Q: Which residue stands out at this binding site?

A: A helical tryptophan, whose broad ring lies among charged side chains. The target is a GGDEF domain-containing protein from Streptomyces, and the binder is a nanobody. All structures and binding effects here are predicted by computer, not measured in a laboratory.

Q: The target sequence is: MSLIQPLVAAAPLAVGWTAHGLLFRRRLSAARSCPLTQLLTRDGWEKAALRRILRGGAAVAVIDLDDFKAVNDTFGHAAGDAVLKATGHGLHLWAGASNGTAGRLGGDEFALVMTADNFESGIEQLHELLTAPIDWQGLQLQVGASIGAVPADGLTLSQALAHADKAMYWEKATSGRSGRRGHRQHQAAVEGRPEVTQ

The starting nanobody is: QLQLVESGGGLVQAGGSLRLSCTASGSALRMGWFRQGPGKEREFVASIKRVGGRTYYVDSVKGRFTISRDNAKNTLYLQMNSLKSEDTAVYYCAALGFYGGVLSDHWGKGTRVTVSS

Modelled complex:
């Protein structure tokens, strides 16, 4: 019996293992990416963010779109989806330029890991990008953005996210937007100020 | 702990001016002014970004109040012009900074501004 028969029988098994490995990697990638925004999901982003933080010199940001529910309520869910897609595209490009990665945490909430160098100036530029009007089906769609960002050196990912979340609610409280009280967490953070003498 | 010390409050006639100061004991990520008037909830007044110098104001003070910041001195200022009786309040300096490794809100004790008509 020649070596040819064992080789022929082994080729289908090798092809099967390779195809299984590629399908498994595709399933892992799909579970880690949001199909609407093409950003990483929460789990995918957290793994990437941890790796980036371990290299040092990283900052972490959390992002919430202001008045996103109002876009859905006024113009329908297709308009809201257009806003999320534009946000995802902007975050993806901006994060790439910062040796970082963006993710969608759920709904209108996003996260970003990036280089810490001059991150405050970069966040101001990102805010301008995210709040630019979006042309959609002859309509001008616009949302605000609340962005909290902190340096991550010396912090766990959980600590960095908690600090970034606090910074984000500070931004909501100090933006000068009177009468915008659509977010209960925003109001609770403001109401949690120290007691005054009574 | 990050400490905030306000000064510059007082009694002033309507149409007059005051300048409030707030000195922080260290660097803060964010700083701003809030106020609480008689029978009112505490409200945001003004803030300034550390980078770029972008300013934000509540509508009722736009054009009359000017916020500024000296980062080298960790000092925040509020120039209040054309004061009205509605501006009567306790003015608080607030900052976002670290305490015990936790990012938290820090508040001054406040400085009283009384505008007589």
């Amino acid at each position: 019996m020649s070596l040819i028969q064992p080789l022929v029988a082994a080729a289908p098994l090798a092809v099967g293992w390779t195809a299984h490995g590629l399908l498994f990697r595709r399933r892992l990638s799909a579970a880690r990416s949001c199909p609407l925004t093409q950003l990483l999901t929460r789990d995918g982003w957290e793994k990437a963010a941890l790796r980036r933080i371990l290299r040092g010199g990283a900052a972490v940001a959390v992002i919430d779109l202001d008045d996103f529910k109002a876009v859905n309520d006024t113009f329908g869910h297709a308009a809201g989806d257009a806003v999320l897609k534009a946000t995802g595209h902007g975050l993806h490009l901006w994060a790439g330029a910062s040796n970082g990665t963006a993710g969608r945490l759920g709904g209108d909430e996003f996260a970003l890991v990036m280089t810490a160098d001059n991150f405050e100036s970069g966040i101001e530029q990102l805010h301008e990008l995210l709040t630019a009007p979006i042309d959609w089906q002859g309509l001008q769609l616009q949302v605000g953005a609340s962005i909290g960002a902190v340096p991550a050196d010396g912090l766990t990912l959980s600590q960095a996210l908690a600090h970034a979340d606090k910074a984000m609610y500070w931004e909501k409280a100090t933006s000068g937007r009177s009468g915008r009280r659509g977010h209960r967490q925003h109001q609770a953070a403001v109401e949690g100020r120290p007691e005054v003498t009574q | 702990q990050l400490q905030l010390v306000e000064s510059g409050g007082g009694l002033v006639q309507a149409g007059g001016s005051l300048r409030l100061s707030c000195t922080a004991s260290g660097s803060a990520l964010r700083m701003g002014w809030f106020r609480q008037g008689p029978g009112k909830e505490r409200e945001f007044v003004a803030s300034i970004k550390r980078v770029g110098g972008r300013t934000y104001y509540v509508d009722s003070v736009k054009g009359r109040f000017t916020i500024s910041r000296d980062n080298a001195k960790n000092t925040l200022y509020l120039q209040m012009n054309s004061l009205k009786s509605e501006d009567t309040a306790v003015y608080y300096c607030a900052a976002l900074g670290f305490y015990g490794g936790v990012l938290s809100d820090h508040w001054g004790k406040g400085t009283r501004v009384t505008v007589s008509s």

How do they meet?

A: With each chain numbered sequentially, that tryptophan is W170, and binder R30 and L96 rest against it. Nearby, target E120, E124 and E171 pair with basic binder residues. Each mutant is compared with its parent, the best design so far.

Q: What comes of L to R at position 29 with G to F at position 100?

A: Binder L29 grazes target E120 and V150, while G100 has no consistent contact. The mutant scores far below the parent and cannot be placed reliably on the target. Either the added charge or the loss of a flexible glycine could be responsible.

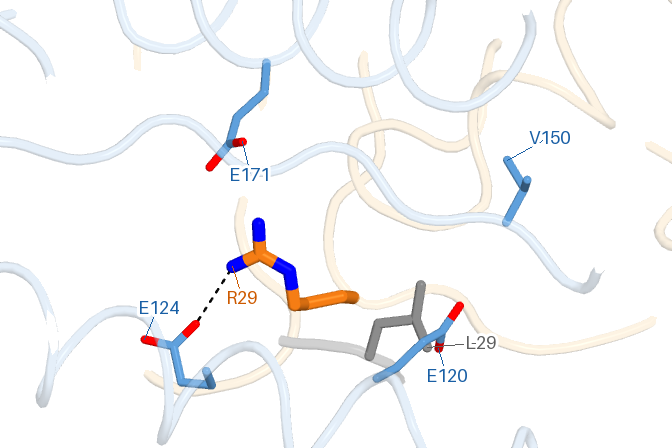
L to R at position 29, with the old side chain gray, the new one orange and target E120, E124, V150 and E171 blue. Dashes in these pictures mark polar contacts in a single prediction; some don't hold up in repeat predictions, and the text doesn't count them.

Q: And K to F at position 49?

A: Binder K49 lies against target E124 and forms salt bridges with E124 and E171. This mutant scores far below the parent, and its binding mode is uncertain. A neutral ring cannot pair with carboxylates, so the lost charge is the likely cause.

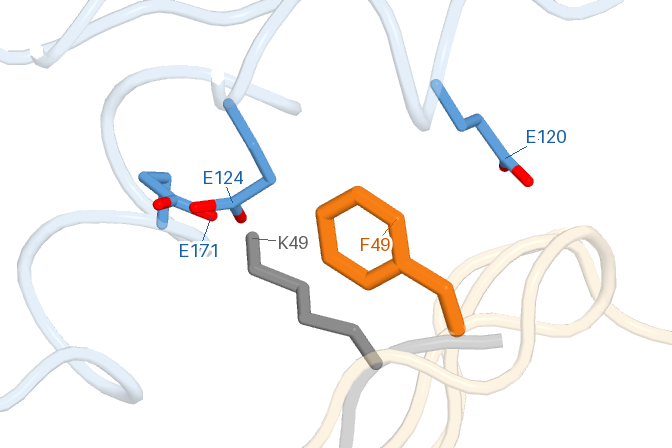
K to F at position 49, near target E120, E124 and E171.

Q: What about L to M at position 29 with Y to N at position 56?

A: Binder L29 brushes target E120 and V150, and Y56 rests on target S175. The pair scores above the parent, so both mutations carry forward. M29 lightly touches target E120 and A149, N56 still meets S175, and binder R42 gains a hydrogen bond to the backbone of target G192. Neither mutation can be credited alone.

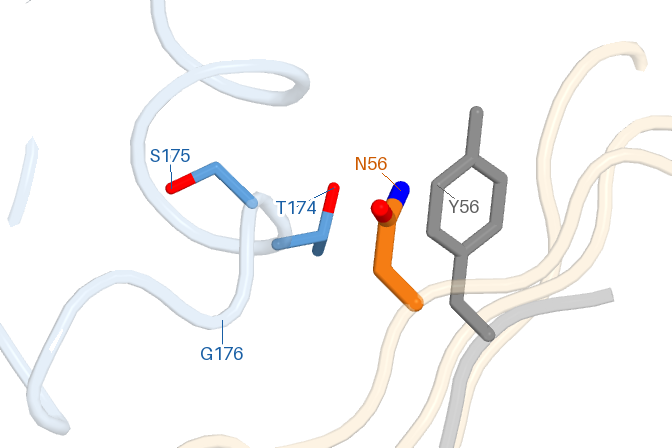
Y to N at position 56, beside target T174, S175 and G176.

Q: How does L to S at position 96 fare?

A: Binder L96 sits against target A167 and W170. Serine scores far below the parent, with no dependable model of the complex. It is probably too small and polar to cover that hydrophobic patch.

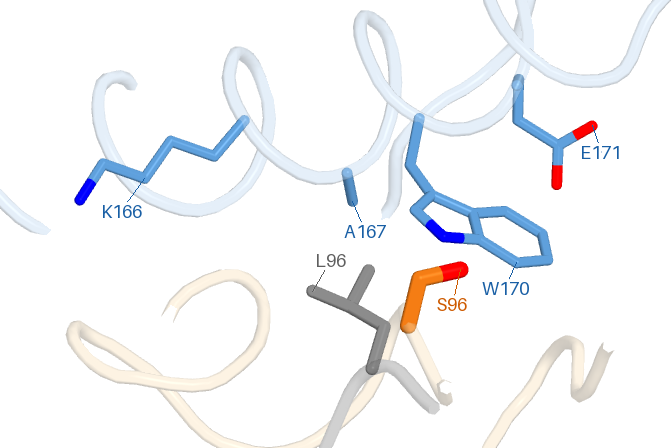
L to S at position 96, with target K166, A167, W170 and E171.

Q: What of M to V at position 29 plus V to L at position 51?

A: Binder M29 skims target E120 and A149, while V51 packs against target E120 and S121. Together the mutations score far below the parent, leaving the placement unclear. Both stay hydrophobic, which suggests that shape matters at one or both positions.

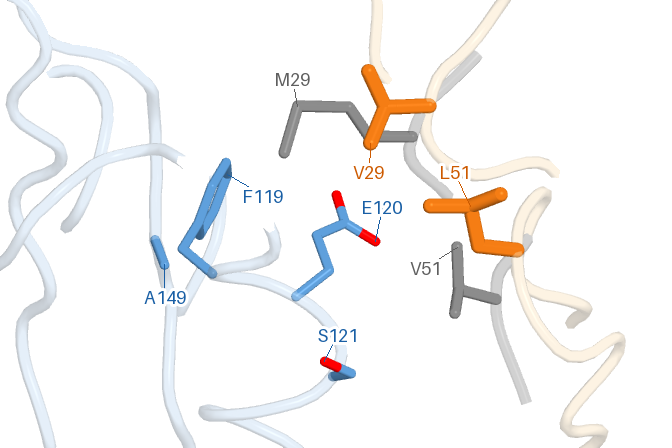
V to L at position 51 and M to V at position 29, near target F119, E120, S121 and A149.

Q: And R to S at position 50 with L to F at position 96?

A: Binder R50 forms a salt bridge with target E120, and L96 touches target A167 and W170. The mutant scores below the parent. S50 makes no lasting contact, while F96 keeps leucine's partners and adds target K166. The lost bridge is a plausible cause, though the bulkier ring may contribute.

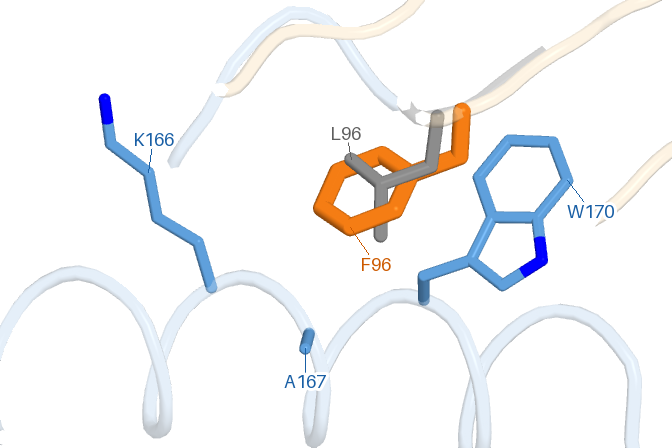
L to F at position 96, beside target K166, A167 and W170.

Q: What does F to Y at position 98 do?

A: Binder F98 lies on target V150 and H163. Tyrosine scores about level with the parent and is not kept. It only grazes target V150, P151 and H163, and contacts gained and lost elsewhere may balance out.

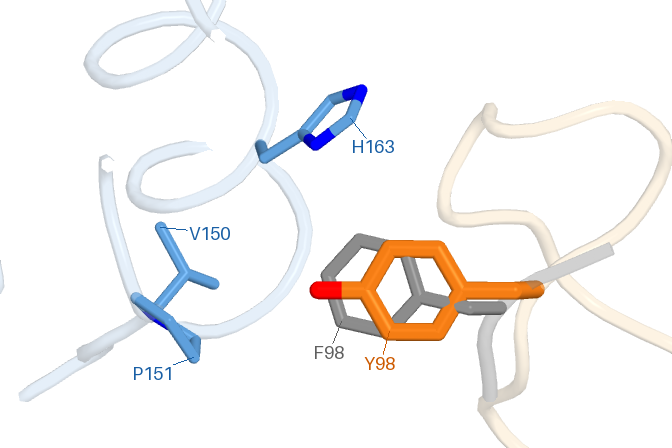
F to Y at position 98, with target V150, P151 and H163.

Q: How about N to Y at position 56 with L to I at position 103?

A: Binder N56 touches target S175, and L103 meets target H163 and A167. This combination scores below the parent. Y56 covers target T174 and S175, while I103 contacts target V150 and H163, its backbone hydrogen bonding to the latter. Binder R42 loses its bond to target G192. Restoring tyrosine may undo part of the earlier gain, but its effect is not isolated.

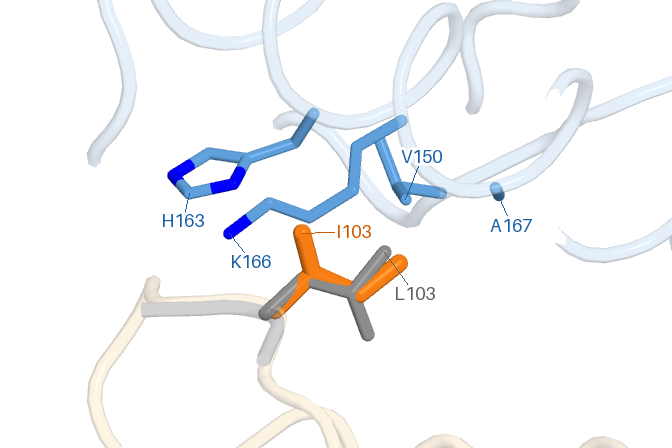
L to I at position 103, among target V150, H163, K166 and A167.

Q: And D to V at position 105?

A: Binder D105 makes a salt bridge with target K166. The mutant scores roughly even with the parent, so aspartate stays. Valine packs against target W170 and V190, apparently trading a charge pair for nonpolar contact of similar worth.

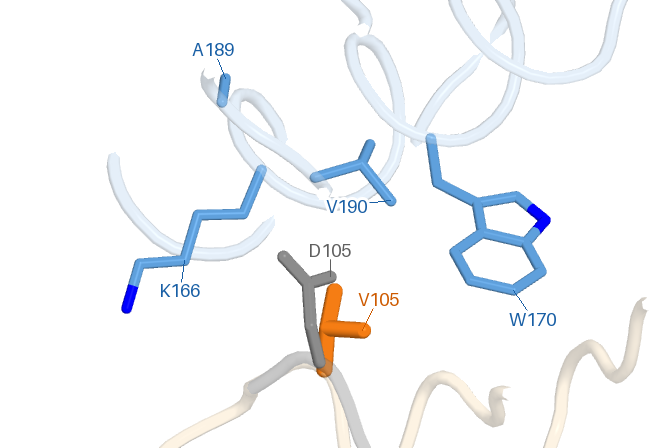
D to V at position 105, near target K166, W170, A189 and V190.

Q: What happens with L to D at position 96?

A: Binder L96 covers target A167 and W170. Aspartate scores far below the parent. The nanobody shifts, and D96 touches only W170. As with serine, a polar group seems poorly suited here, and burying a charge is usually costly.

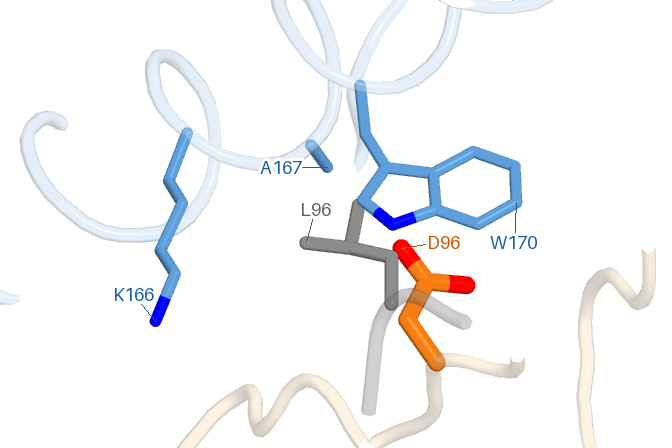
L to D at position 96, with target K166, A167 and W170.

Q: What about R to Y at position 54 with L to F at position 96?

A: Binder R54 forms a salt bridge with target E124 and leans on H127, while L96 meets target A167 and W170. The pair scores far below the parent, and no convincing arrangement emerges. The other mutant carrying F96 falls less, hinting that replacing R54 is costly, though neither mutation appears alone.

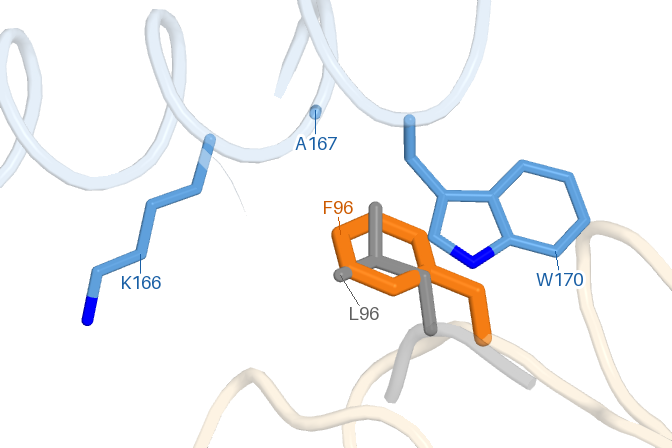
L to F at position 96, near target K166, A167 and W170.

Q: And G to A at position 97?

A: Binder G97 has no stable contact with the target. Alanine scores above the parent and carries forward. It has no stable contact either, so contacts do not explain the gain. Its methyl group might stiffen the loop.

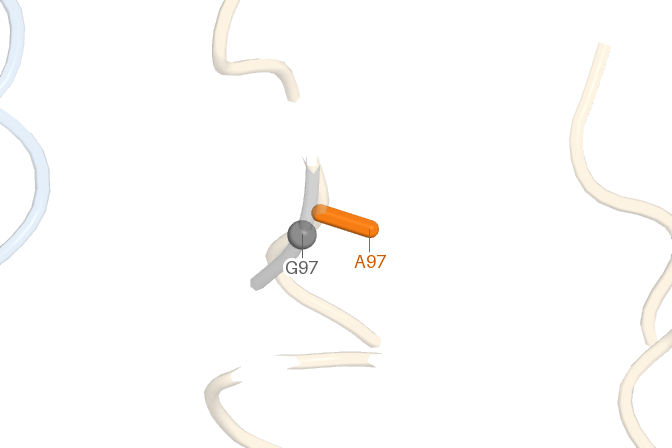
G to A at position 97, with no target residue close enough to draw.

Q: With A97 present, what does F to Y at position 98 do?

A: Binder F98 still rests on target V150 and H163. The mutant scores about the same as the parent, and phenylalanine remains. Y98 packs only against H163, and its hydroxyl again seems to offer no net benefit.

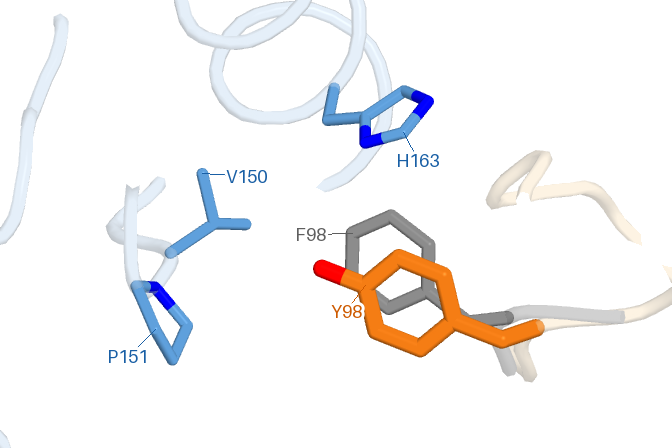
F to Y at position 98, beside target V150, P151 and H163.

Q: How does L to I at position 103 fare alone?

A: Binder L103 touches target H163 and A167, and its backbone hydrogen bonds to K166. Isoleucine scores on a par with the parent and is not adopted. It contacts all three, with the backbone bond moving to H163. This tolerance points toward Y56 as the earlier pair's weakness, although the parent differs.

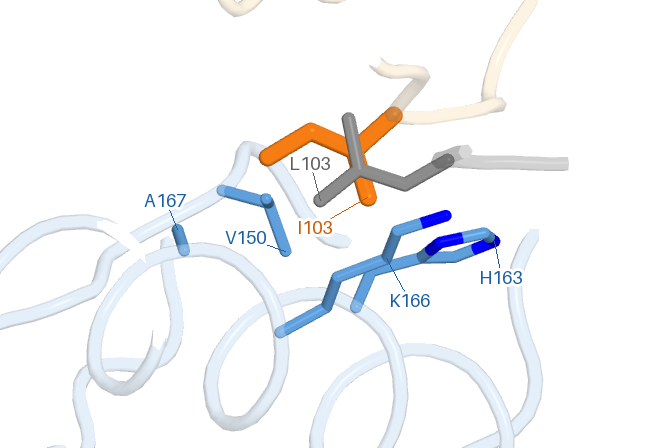
L to I at position 103, with target V150, H163, K166 and A167.

Q: And R to A at position 30?

A: In this parent, binder R30 lies against target W170, without its starting salt bridges to E120 and E171. Alanine scores far above the parent and is kept. A30 still touches W170, and binder M29, A94 and L103 gain packing on target E120, W170 and V150 respectively. Removing a long, unpaired charged side chain probably lets the surfaces settle closer.

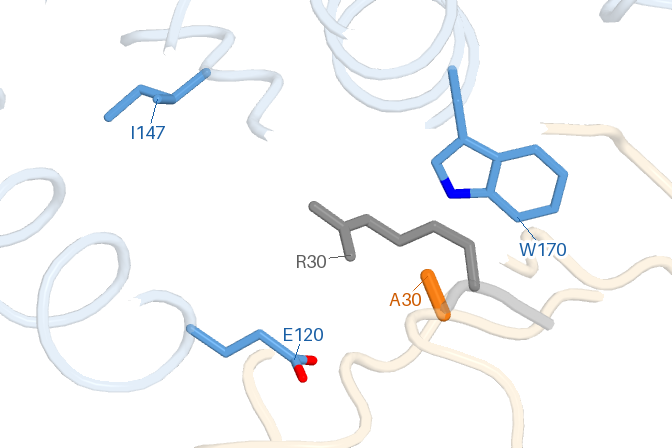
R to A at position 30, near target E120, I147 and W170.

Q: Which design is best overall?

A: The one combining M29, A30, N56 and A97. It scores far above the start, with a confidently predicted interface.

Its sequence is: QLQLVESGGGLVQAGGSLRLSCTASGSAMAMGWFRQGPGKEREFVASIKRVGGRTNYVDSVKGRFTISRDNAKNTLYLQMNSLKSEDTAVYYCAALAFYGGVLSDHWGKGTRVTVSS

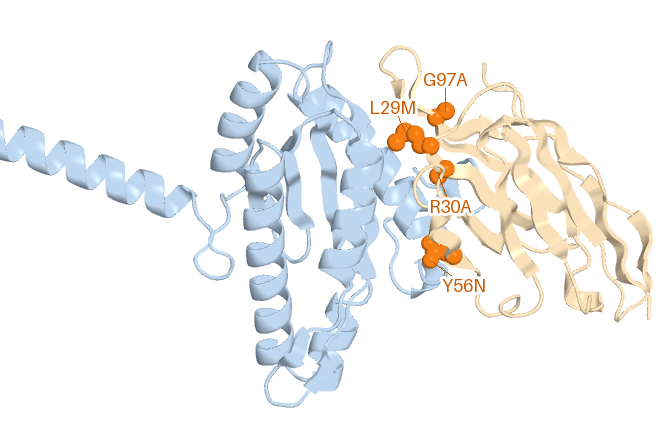
The final complex, with the target pale blue, the binder pale orange and side chains that differ from the start as orange spheres.

Q: What does this target want from a binder?

A: The predictions favor compact nonpolar packing around target W170, with alanine at binder position 30 and leucine at 96. They favor positive charge facing target E120, E124 and E171, most clearly at binder K49 and probably at R50 and R54. Near target V150 and H163, binder position 98 accepts either phenylalanine or tyrosine, and 103 either leucine or isoleucine. Alanine is preferred to glycine at 97, and M29 and N56 are favored as a pair.

They disfavor small polar or acidic residues at 96, phenylalanine at 49, arginine at 30, and V29 combined with L51.